# Designing a nanobody against histidinol-phosphatase

Target, histidinol-phosphatase from Bacillota: MLVDYHVHALAHGEYTYSKEWLNSFIDQALGKGIREMGFSEHDELISKVDLHTYEAVKIQRLREINLRLGIEVDYIPGQESRLKELVNGFEYDYTIGSVHFLDGWAFDHPDYRYEYSQRDIDAVYARYTEVLIDMIQSGLFDIVGHLDLVKIWGDRPRRKKSASYMQPVLNVIHQANMAVEINSAGLRKPVGELYPAFDLLKMMFARNIPITFGSDAHHPEQMGEGLKEAYVSAWSAGYRYMVTFIRHHKTLTPIQF

Starting nanobody, numbered sequentially along its chain: DVQLVESGGGLVHPGGSLRLSCAASGRTFSTDAMGWFRQAPGKDREFVAAIISESGSTYYADSVQGRFTISRDNDKNSVYLQMNSLKPEDTAVYYCAAQVIYEDDDEYTEELYWGRGTQVTVSS

This is the structural model for those sequences.
């Protein structure tokens, strides 16, 4: 079985849910051998998620693909009560926790990329991993989104290796019994790499940290894009199983090309 | 094991009506949804209608919207399909389906059970 759990049919708000639009993502998934997928819209767009249309498409395509509903949540330290209400506002199949901000800085947005040159890169990595640890320990999420996103523009720490900053993060992920997505969007970014990097993926395997997969697609043509590389990376790291989700419950599922 | 038994199929003239029934029996589980699929000669099995067990929400294929009505009796673990304004293109074997979610030691799996089917023929 092949999976894509990180899909934005609403993108950044440009689109709406229609049967035709949702089916265009499903048709692309089927063409790439994906038989398990989920829509995971950005949390600020949740009011635009038409549950009736989602359920209609899910039932219509039930013989062909398993369709899930998740959410991608921007984790902001100190907002845990609001985020808890958000993730509990509906019985999602899974929740992706993502760090897109460092103390108000949208570090992965092209317009704010320039601040990397104005900051101590090791301090950026240290702060990123602190926020990740806070997110993981919040207990709000099923999946850690794009684990090493801080690398998106190609900037690397200078005093310690990235893996040294990330090691405490992996320990808390293991303790929290969370899954980590292998996200292929990094292949389309200046860094040109999967999230997470292969060395981190090997460290995750050694810790028995379960994995899933996401393309971070924002348009049907991007559905499943780069996931073949992600599946191969997981296999090369030693993984033979991923996890699939129904109403927050993980099931170990064989990776099958 | 869930067993699904359909009834109510038959021969009708165009514009006629039929009511299909499906009873679930055997080992009882919580069904997430029940519904109907159909398979015409030389075609693949296609979705017709479904009803969600908990919410009672109903969903229909575009080709039957406004003509067919799905309903359920939760006490009897049964669903019904009222088919009105039947057309020759509605001719098919109609299969009852039930989605069952199994919970075992905090893991969930989904299974889709099928009946044997009942023939509906719309012909002048």
């Amino acid at each position: 079985m092949l999976v894509d759990y990180h899909v934005h049919a609403l993108a950044h708000g440009e689109y709406t849910y229609s049967k035709e639009w949702l089916n265009s993502f499903i048709d692309q998934a089927l063409g790439k051998g994906i038989r398990e997928m989920g829509f995971s819209e950005h949390d600020e767009l949740i009011s635009k998620v038409d549950l009736h249309t989602y359920e209609a498409v899910k039932i219509q395509r039930l013989r062909e693909i398993n369709l899930r509903l998740g959410i991608e949540v921007d984790y902001i330290p100190g907002q845990e009560s609001r985020l808890k209400e958000l993730v509990n506002g509906f019985e999602y199949d899974y929740t992706i926790g993502s760090v897109h901000f460092l103390d108000g800085w949208a570090f992965d947005h092209p317009d704010y990329r320039y601040e990397y040159s104005q900051r101590d890169i090791d301090a950026v990595y240290a702060r990123y991993t602190e926020v990740l640890i806070d997110m993981i320990q919040s207990g709000l999420f099923d999946i850690v989104g794009h684990l090493d996103l801080v690398k998106i523009w190609g900037d690397r720490p200078r005093r310690k290796k990235s893996a040294s900053y990330m090691q405490p993060v992996l320990n808390v992920i293991h303790q929290a019994n969370m899954a980590v997505e292998i996200n292929s969007a990094g292949l389309r970014k200046p860094v040109g790499e999967l999230y997470p990097a292969f060395d981190l993926l090997k460290m995750m395997f050694a810790r028995n940290i379960p994995i899933t997969f996401g393309s971070d697609a924002h348009h049907p043509e991007q559905m499943g894009e780069g996931l073949k590389e992600a599946y191969v990376s997981a296999w090369s790291a030693g993984y033979r199983y991923m996890v699939t989700f129904i109403r927050h419950h993980k099931t170990l599922t064989p990776i099958q090309f | 094991d869930v067993q699904l038994v359909e009834s109510g199929g038959g021969l009708v003239h165009p514009g006629g009506s039929l009511r299909l029934s499906c009873a679930a029996s055997g080992r009882t589980f919580s069904t997430d949804a029940m519904g109907w699929f159909r398979q015409a000669p030389g075609k693949d099995r296609e979705f017709v209608a479904a009803i969600i067990s908990e919410s009672g929400s109903t969903y229909y294929a575009d080709s039957v919207q406004g003509r067919f009505t799905i309903s359920r009796d939760n006490d009897k673990n049964s669903v019904y399909l009222q088919m009105n304004s039947l057309k020759p293109e509605d001719t098919a074997v109609y299969y009852c389906a039930a989605q069952v979610i199994y919970e075992d030691d905090d893991e969930y799996t989904e299974e889709l059970y099928w009946g044997r089917g009942t023939q509906v023929t719309v012909s002048s």

All structures and binding effects below, however plausible, were computed rather than measured.

## CDR3 and the target around H249

Computationally, the binder carrying D106E+Y108R bound less well than the starting design. Binder D106 and Y108 had both hydrogen-bonded to target H249. E106 only grazed that residue, and although R108 kept the tyrosine's packing, it brought a positive charge close to target R247. Repulsion and the lost bonds probably outweighed a new hydrogen bond from binder E103 to H249. The starting sequence remained the working design.

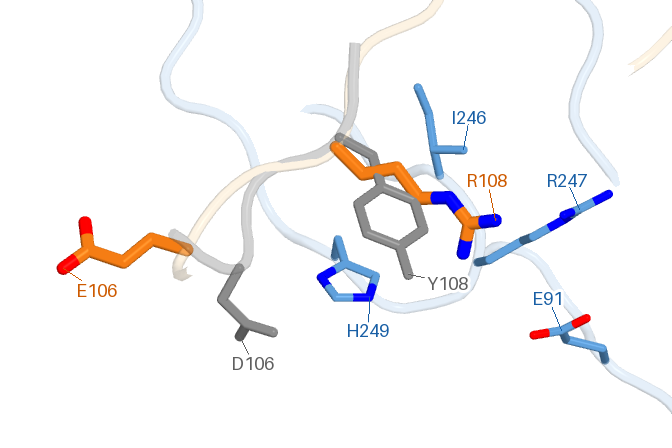
Y108R and D106E are shown with target E91, I246, R247 and H249, with old side chains in gray, new ones in orange and target residues in blue. Throughout, dashed lines are the polar contacts of just the one model drawn; a bond that most other predictions lack is treated as absent in the text.

For A50V+Y108M, the call was that predicted binding fell sharply. Binder A50 had rested against target I59, and binder Y108 against target I246, R247 and H249. The mutant could not be placed reliably on the target, so there were no new contacts to explain the loss or to single out either mutation. Both were dropped.

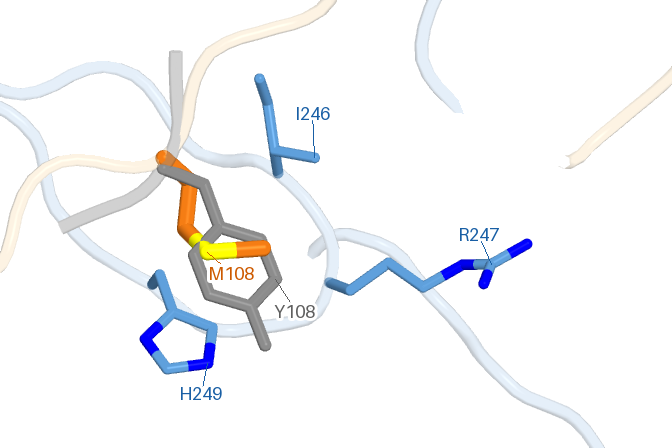
Y108M is shown with target I246, R247 and H249.

I'd call S55T+Y108L a winner for predicted binding. Binder position 55 made no lasting contact as either serine or threonine. L108 still lay against target I246, R247 and H249, although this model lacked the tyrosine's hydrogen bond to H249 and the backbone bond to target T251. A compact hydrophobic side chain may have been enough for this patch, but neither mutation was tested alone. Both entered the working design.

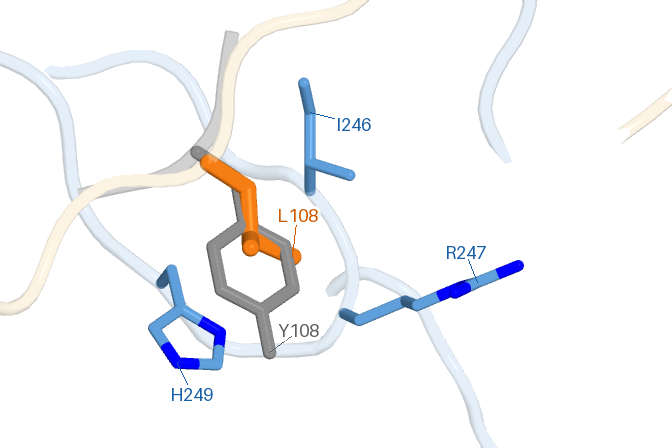
Y108L is shown with target I246, R247 and H249.

The predicted affinity of E103H marked a decline from the working design. Glutamate and histidine alike only brushed target H249, so the contacts did not explain the difference. The binder kept E103.

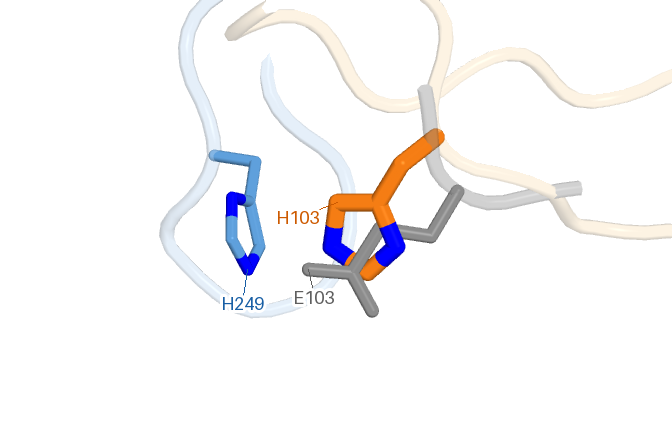
E103H is shown with target H249.

## CDR2 and the target helix at E55

Judged against the working design, the S57N mutant's modelled hold on the target was firmer. Binder S57 had no stable partner, whereas the longer asparagine hydrogen-bonded to target E55. An amide is a good donor to a carboxylate, and this bond plausibly explained the gain. Meanwhile, binder I52 shifted its packing from target I59 to E55, and binder F37 lost contact with target R63. S57N was carried forward.

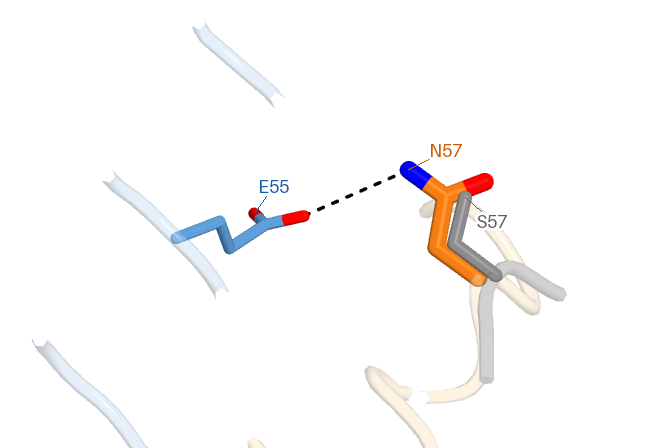
S57N is shown with target E55.

With Y59Q+L108I, predicted binding went down steeply. In the working design, binder Y59 lay across target H52, E55, A56 and I59 and hydrogen-bonded to E55. Glutamine kept a bond to E55 but packed only against A56. Hydrogen bonds from binder N57 to target E55 and from the binder's R45 backbone to target R63 also disappeared, while binder I52 regained contact with target I59. Since I108 made the same contacts as leucine, loss of the broad aromatic surface was the likelier cause, though the pair could not prove it. Neither mutation was kept.

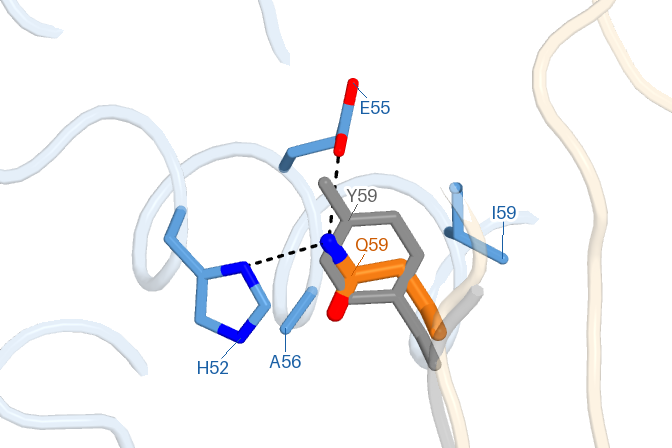
Y59Q is shown with target H52, E55, A56 and I59.

## CDR1 and the neighboring loops

Computationally, the binder carrying D32Y+T58K bound more favorably than the working design. Binder position 32 exchanged a salt bridge with target R247 for packing against target K58, whose long aliphatic stem can suit an aromatic ring. The binder's own position 58 made no persistent contact before or after, and binder E54 now sat near the similarly charged target E91. The new packing may have outweighed those electrostatic costs, but the gain belonged to the pair, and both mutations joined the working design.

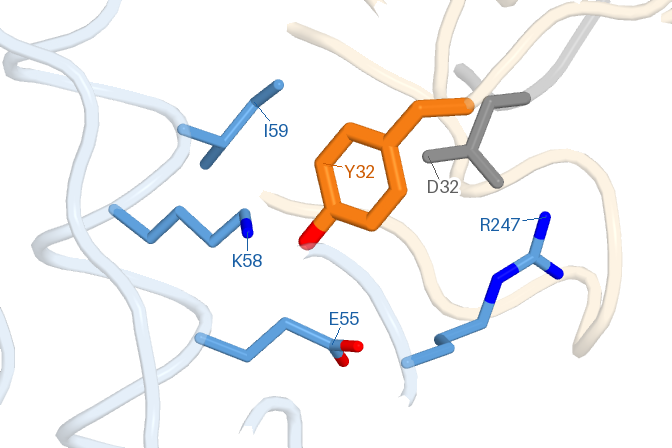
D32Y is shown with target E55, K58, I59 and R247.

The call for Y32D+E107V was that predicted binding went down. Returning aspartate to binder position 32 removed the packing against target K58 without restoring the earlier salt bridge. Binder V107 still touched target T251 but could not reproduce glutamate's hydrogen bond to the backbone of target L252. Backbone bonds from binder D106 and L108 to target H249 and T251 went too. A salt bridge from binder D62 to target K19 and packing of L108 against target R247 apparently did not compensate, and the mutant was set aside.

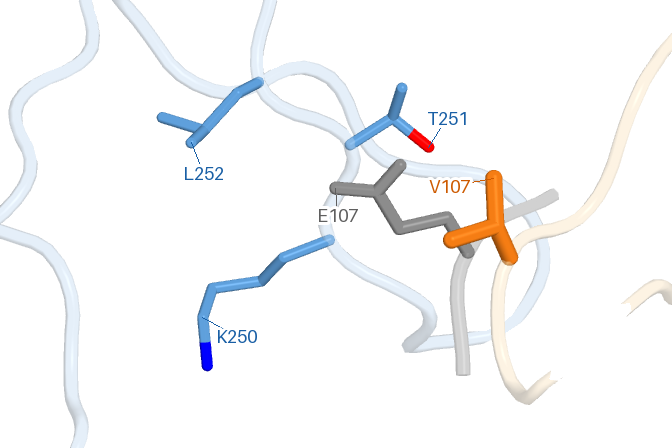
E107V is shown with target K250, T251 and L252.

I'd call Y32N+E54K neutral for predicted binding. Binder N32 gave up the ring's contact with target K58 and only skimmed target R247. At binder position 54, charge reversal turned a likely repulsion from target E91 into a salt bridge. A loss and a gain may have cancelled, which single mutants would be needed to confirm. The working design kept Y32 and E54.

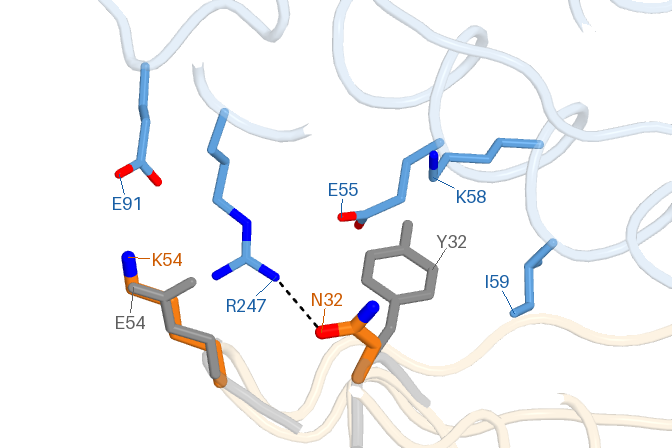
Y32N and E54K are shown with target E55, K58, I59, E91 and R247.

## The target helix and the adjoining strands

The predicted affinity of Y59L marked a large decline from the working design. Leucine touched the same target residues as tyrosine (H52, E55, A56 and I59) but could not hydrogen-bond to E55. Packing against target I59 passed from binder A50 to Y32 and I52, and binder E107 lost its bond to target L252. This single mutation suggested that reaching the same neighbors was no substitute for a flat ring with a polar tip. The binder kept Y59.

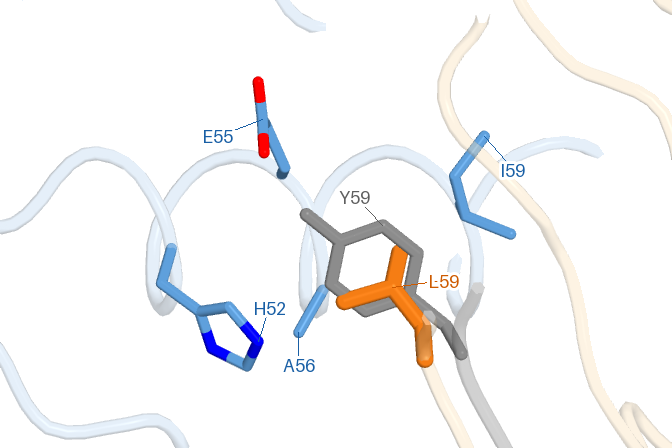
Y59L is shown with target H52, E55, A56 and I59.

Judged against the working design, the N57G+E110F mutant's computed hold was far looser. Binder N57 had hydrogen-bonded to target E55, while binder E110 had formed a salt bridge with target R68 and leaned on target I246. Glycine and phenylalanine cannot supply those polar side-chain interactions, which may explain the result, but no trustworthy bound structure emerged to show it. Both mutations were discarded.

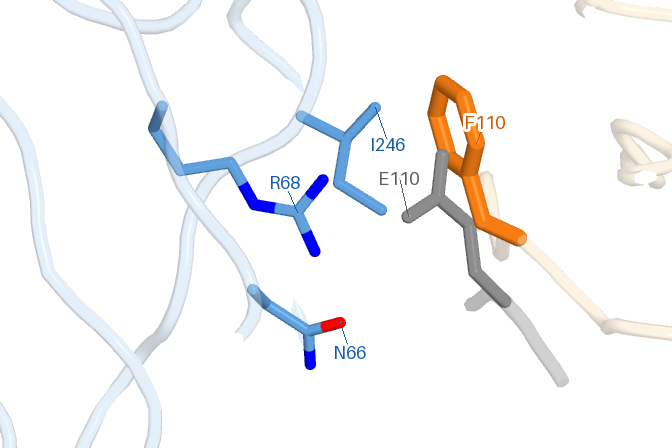
E110F is shown with target N66, R68 and I246.

With Y59F+L112P, expected binding went down. Lacking the hydroxyl, binder F59 lost the hydrogen bond to target E55, and it no longer reached target I59. P112 touched target L62 as leucine had, but binder Q99, D106 and E107 lost interactions with target L62, H249 and L252, respectively, perhaps because proline constrained CDR3. Binder F37 gained packing against target L62 and R63, while binder R45 brought its positive charge near R63. Either mutation could have contributed, and neither was retained.

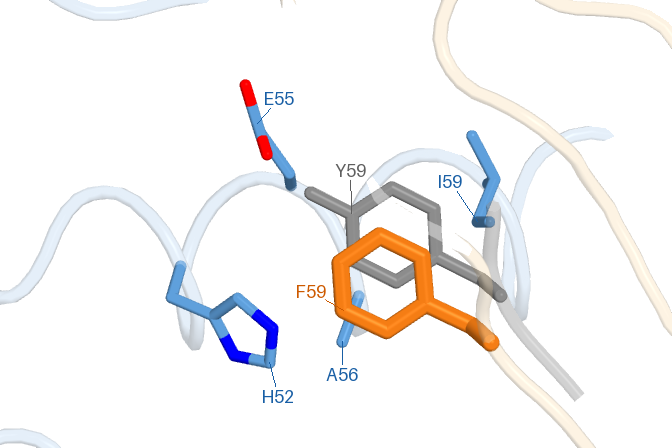
Y59F is shown with target H52, E55, A56 and I59.

Computationally, the binder carrying I52L+Y59W bound less favorably than the working design. Tryptophan preserved the tyrosine's packing partners and a hydrogen bond to target E55. Binder L52 touched target I59 as well as E55, and binder T109 gained contact with target T251. These contacts did not account for the decline, and the working design stayed as it was.

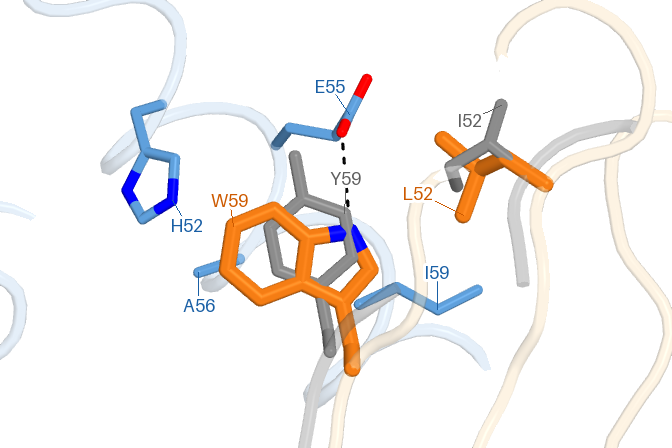
Y59W and I52L are shown with target H52, E55, A56 and I59.

For Y59F+L112H, the call was that predicted binding dropped heavily. Binder F59 again lost the bond to target E55 and the contact with target I59. H112 stayed against target L62 and added a hydrogen bond to its backbone, and binder F37 gained contact with L62 as binder Q99 lost it. Binder I52 left target E55, and binder R45 exchanged its backbone bond to target R63 for a close approach of like charges. Since both Y59F mutants shared that change, the larger loss suggested that histidine suited position 112 even less than proline in this setting. The pair was rejected.

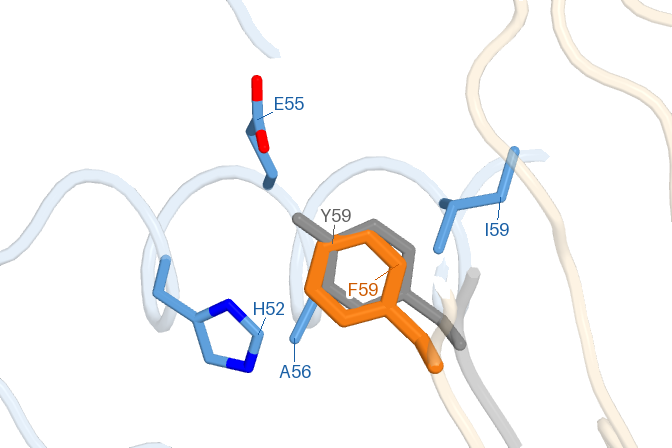
Y59F is shown with target H52, E55, A56 and I59.

## The interface as a whole

The best design carried D32Y+S55T+S57N+T58K+Y108L. It had a confidently modelled interface and was predicted to bind far better than the starting nanobody.

Final sequence: DVQLVESGGGLVHPGGSLRLSCAASGRTFSTYAMGWFRQAPGKDREFVAAIISETGNKYYADSVQGRFTISRDNDKNSVYLQMNSLKPEDTAVYYCAAQVIYEDDDELTEELYWGRGTQVTVSS

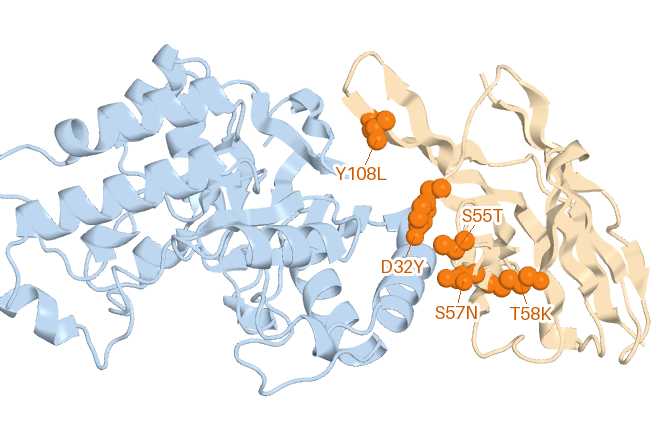
The final complex is shown with the target in pale blue, the binder in pale orange and side chains that differ from the start as orange spheres.

Along the target helix from H52 to R63, the predictions favored broad packing combined with hydrogen-bond donors for E55. The clearest evidence supported tyrosine at binder position 59 and asparagine at 57, each tested by a single mutation. Binder R45, F47, A50, I52, Q99, L112 and W114 completed this surface. An aromatic residue at binder position 32, against target K58, was favored together with the binder's T58K.

On the target strands, the predictions favored leucine at binder position 108, introduced alongside S55T, against target I246 and H249. They also favored keeping the binder's acidic CDR3 residues: E103, D106 beside target H249, E107 beside target T251 and L252, and E110 opposite target R68. Of these, only E103 was tested alone.

The predictions argued against replacing binder Y59, even with another aromatic residue. More tentatively, because the evidence came from paired mutations, they disfavored a positive charge beside target R247, proline or histidine at binder position 112, and the combination A50V+Y108M.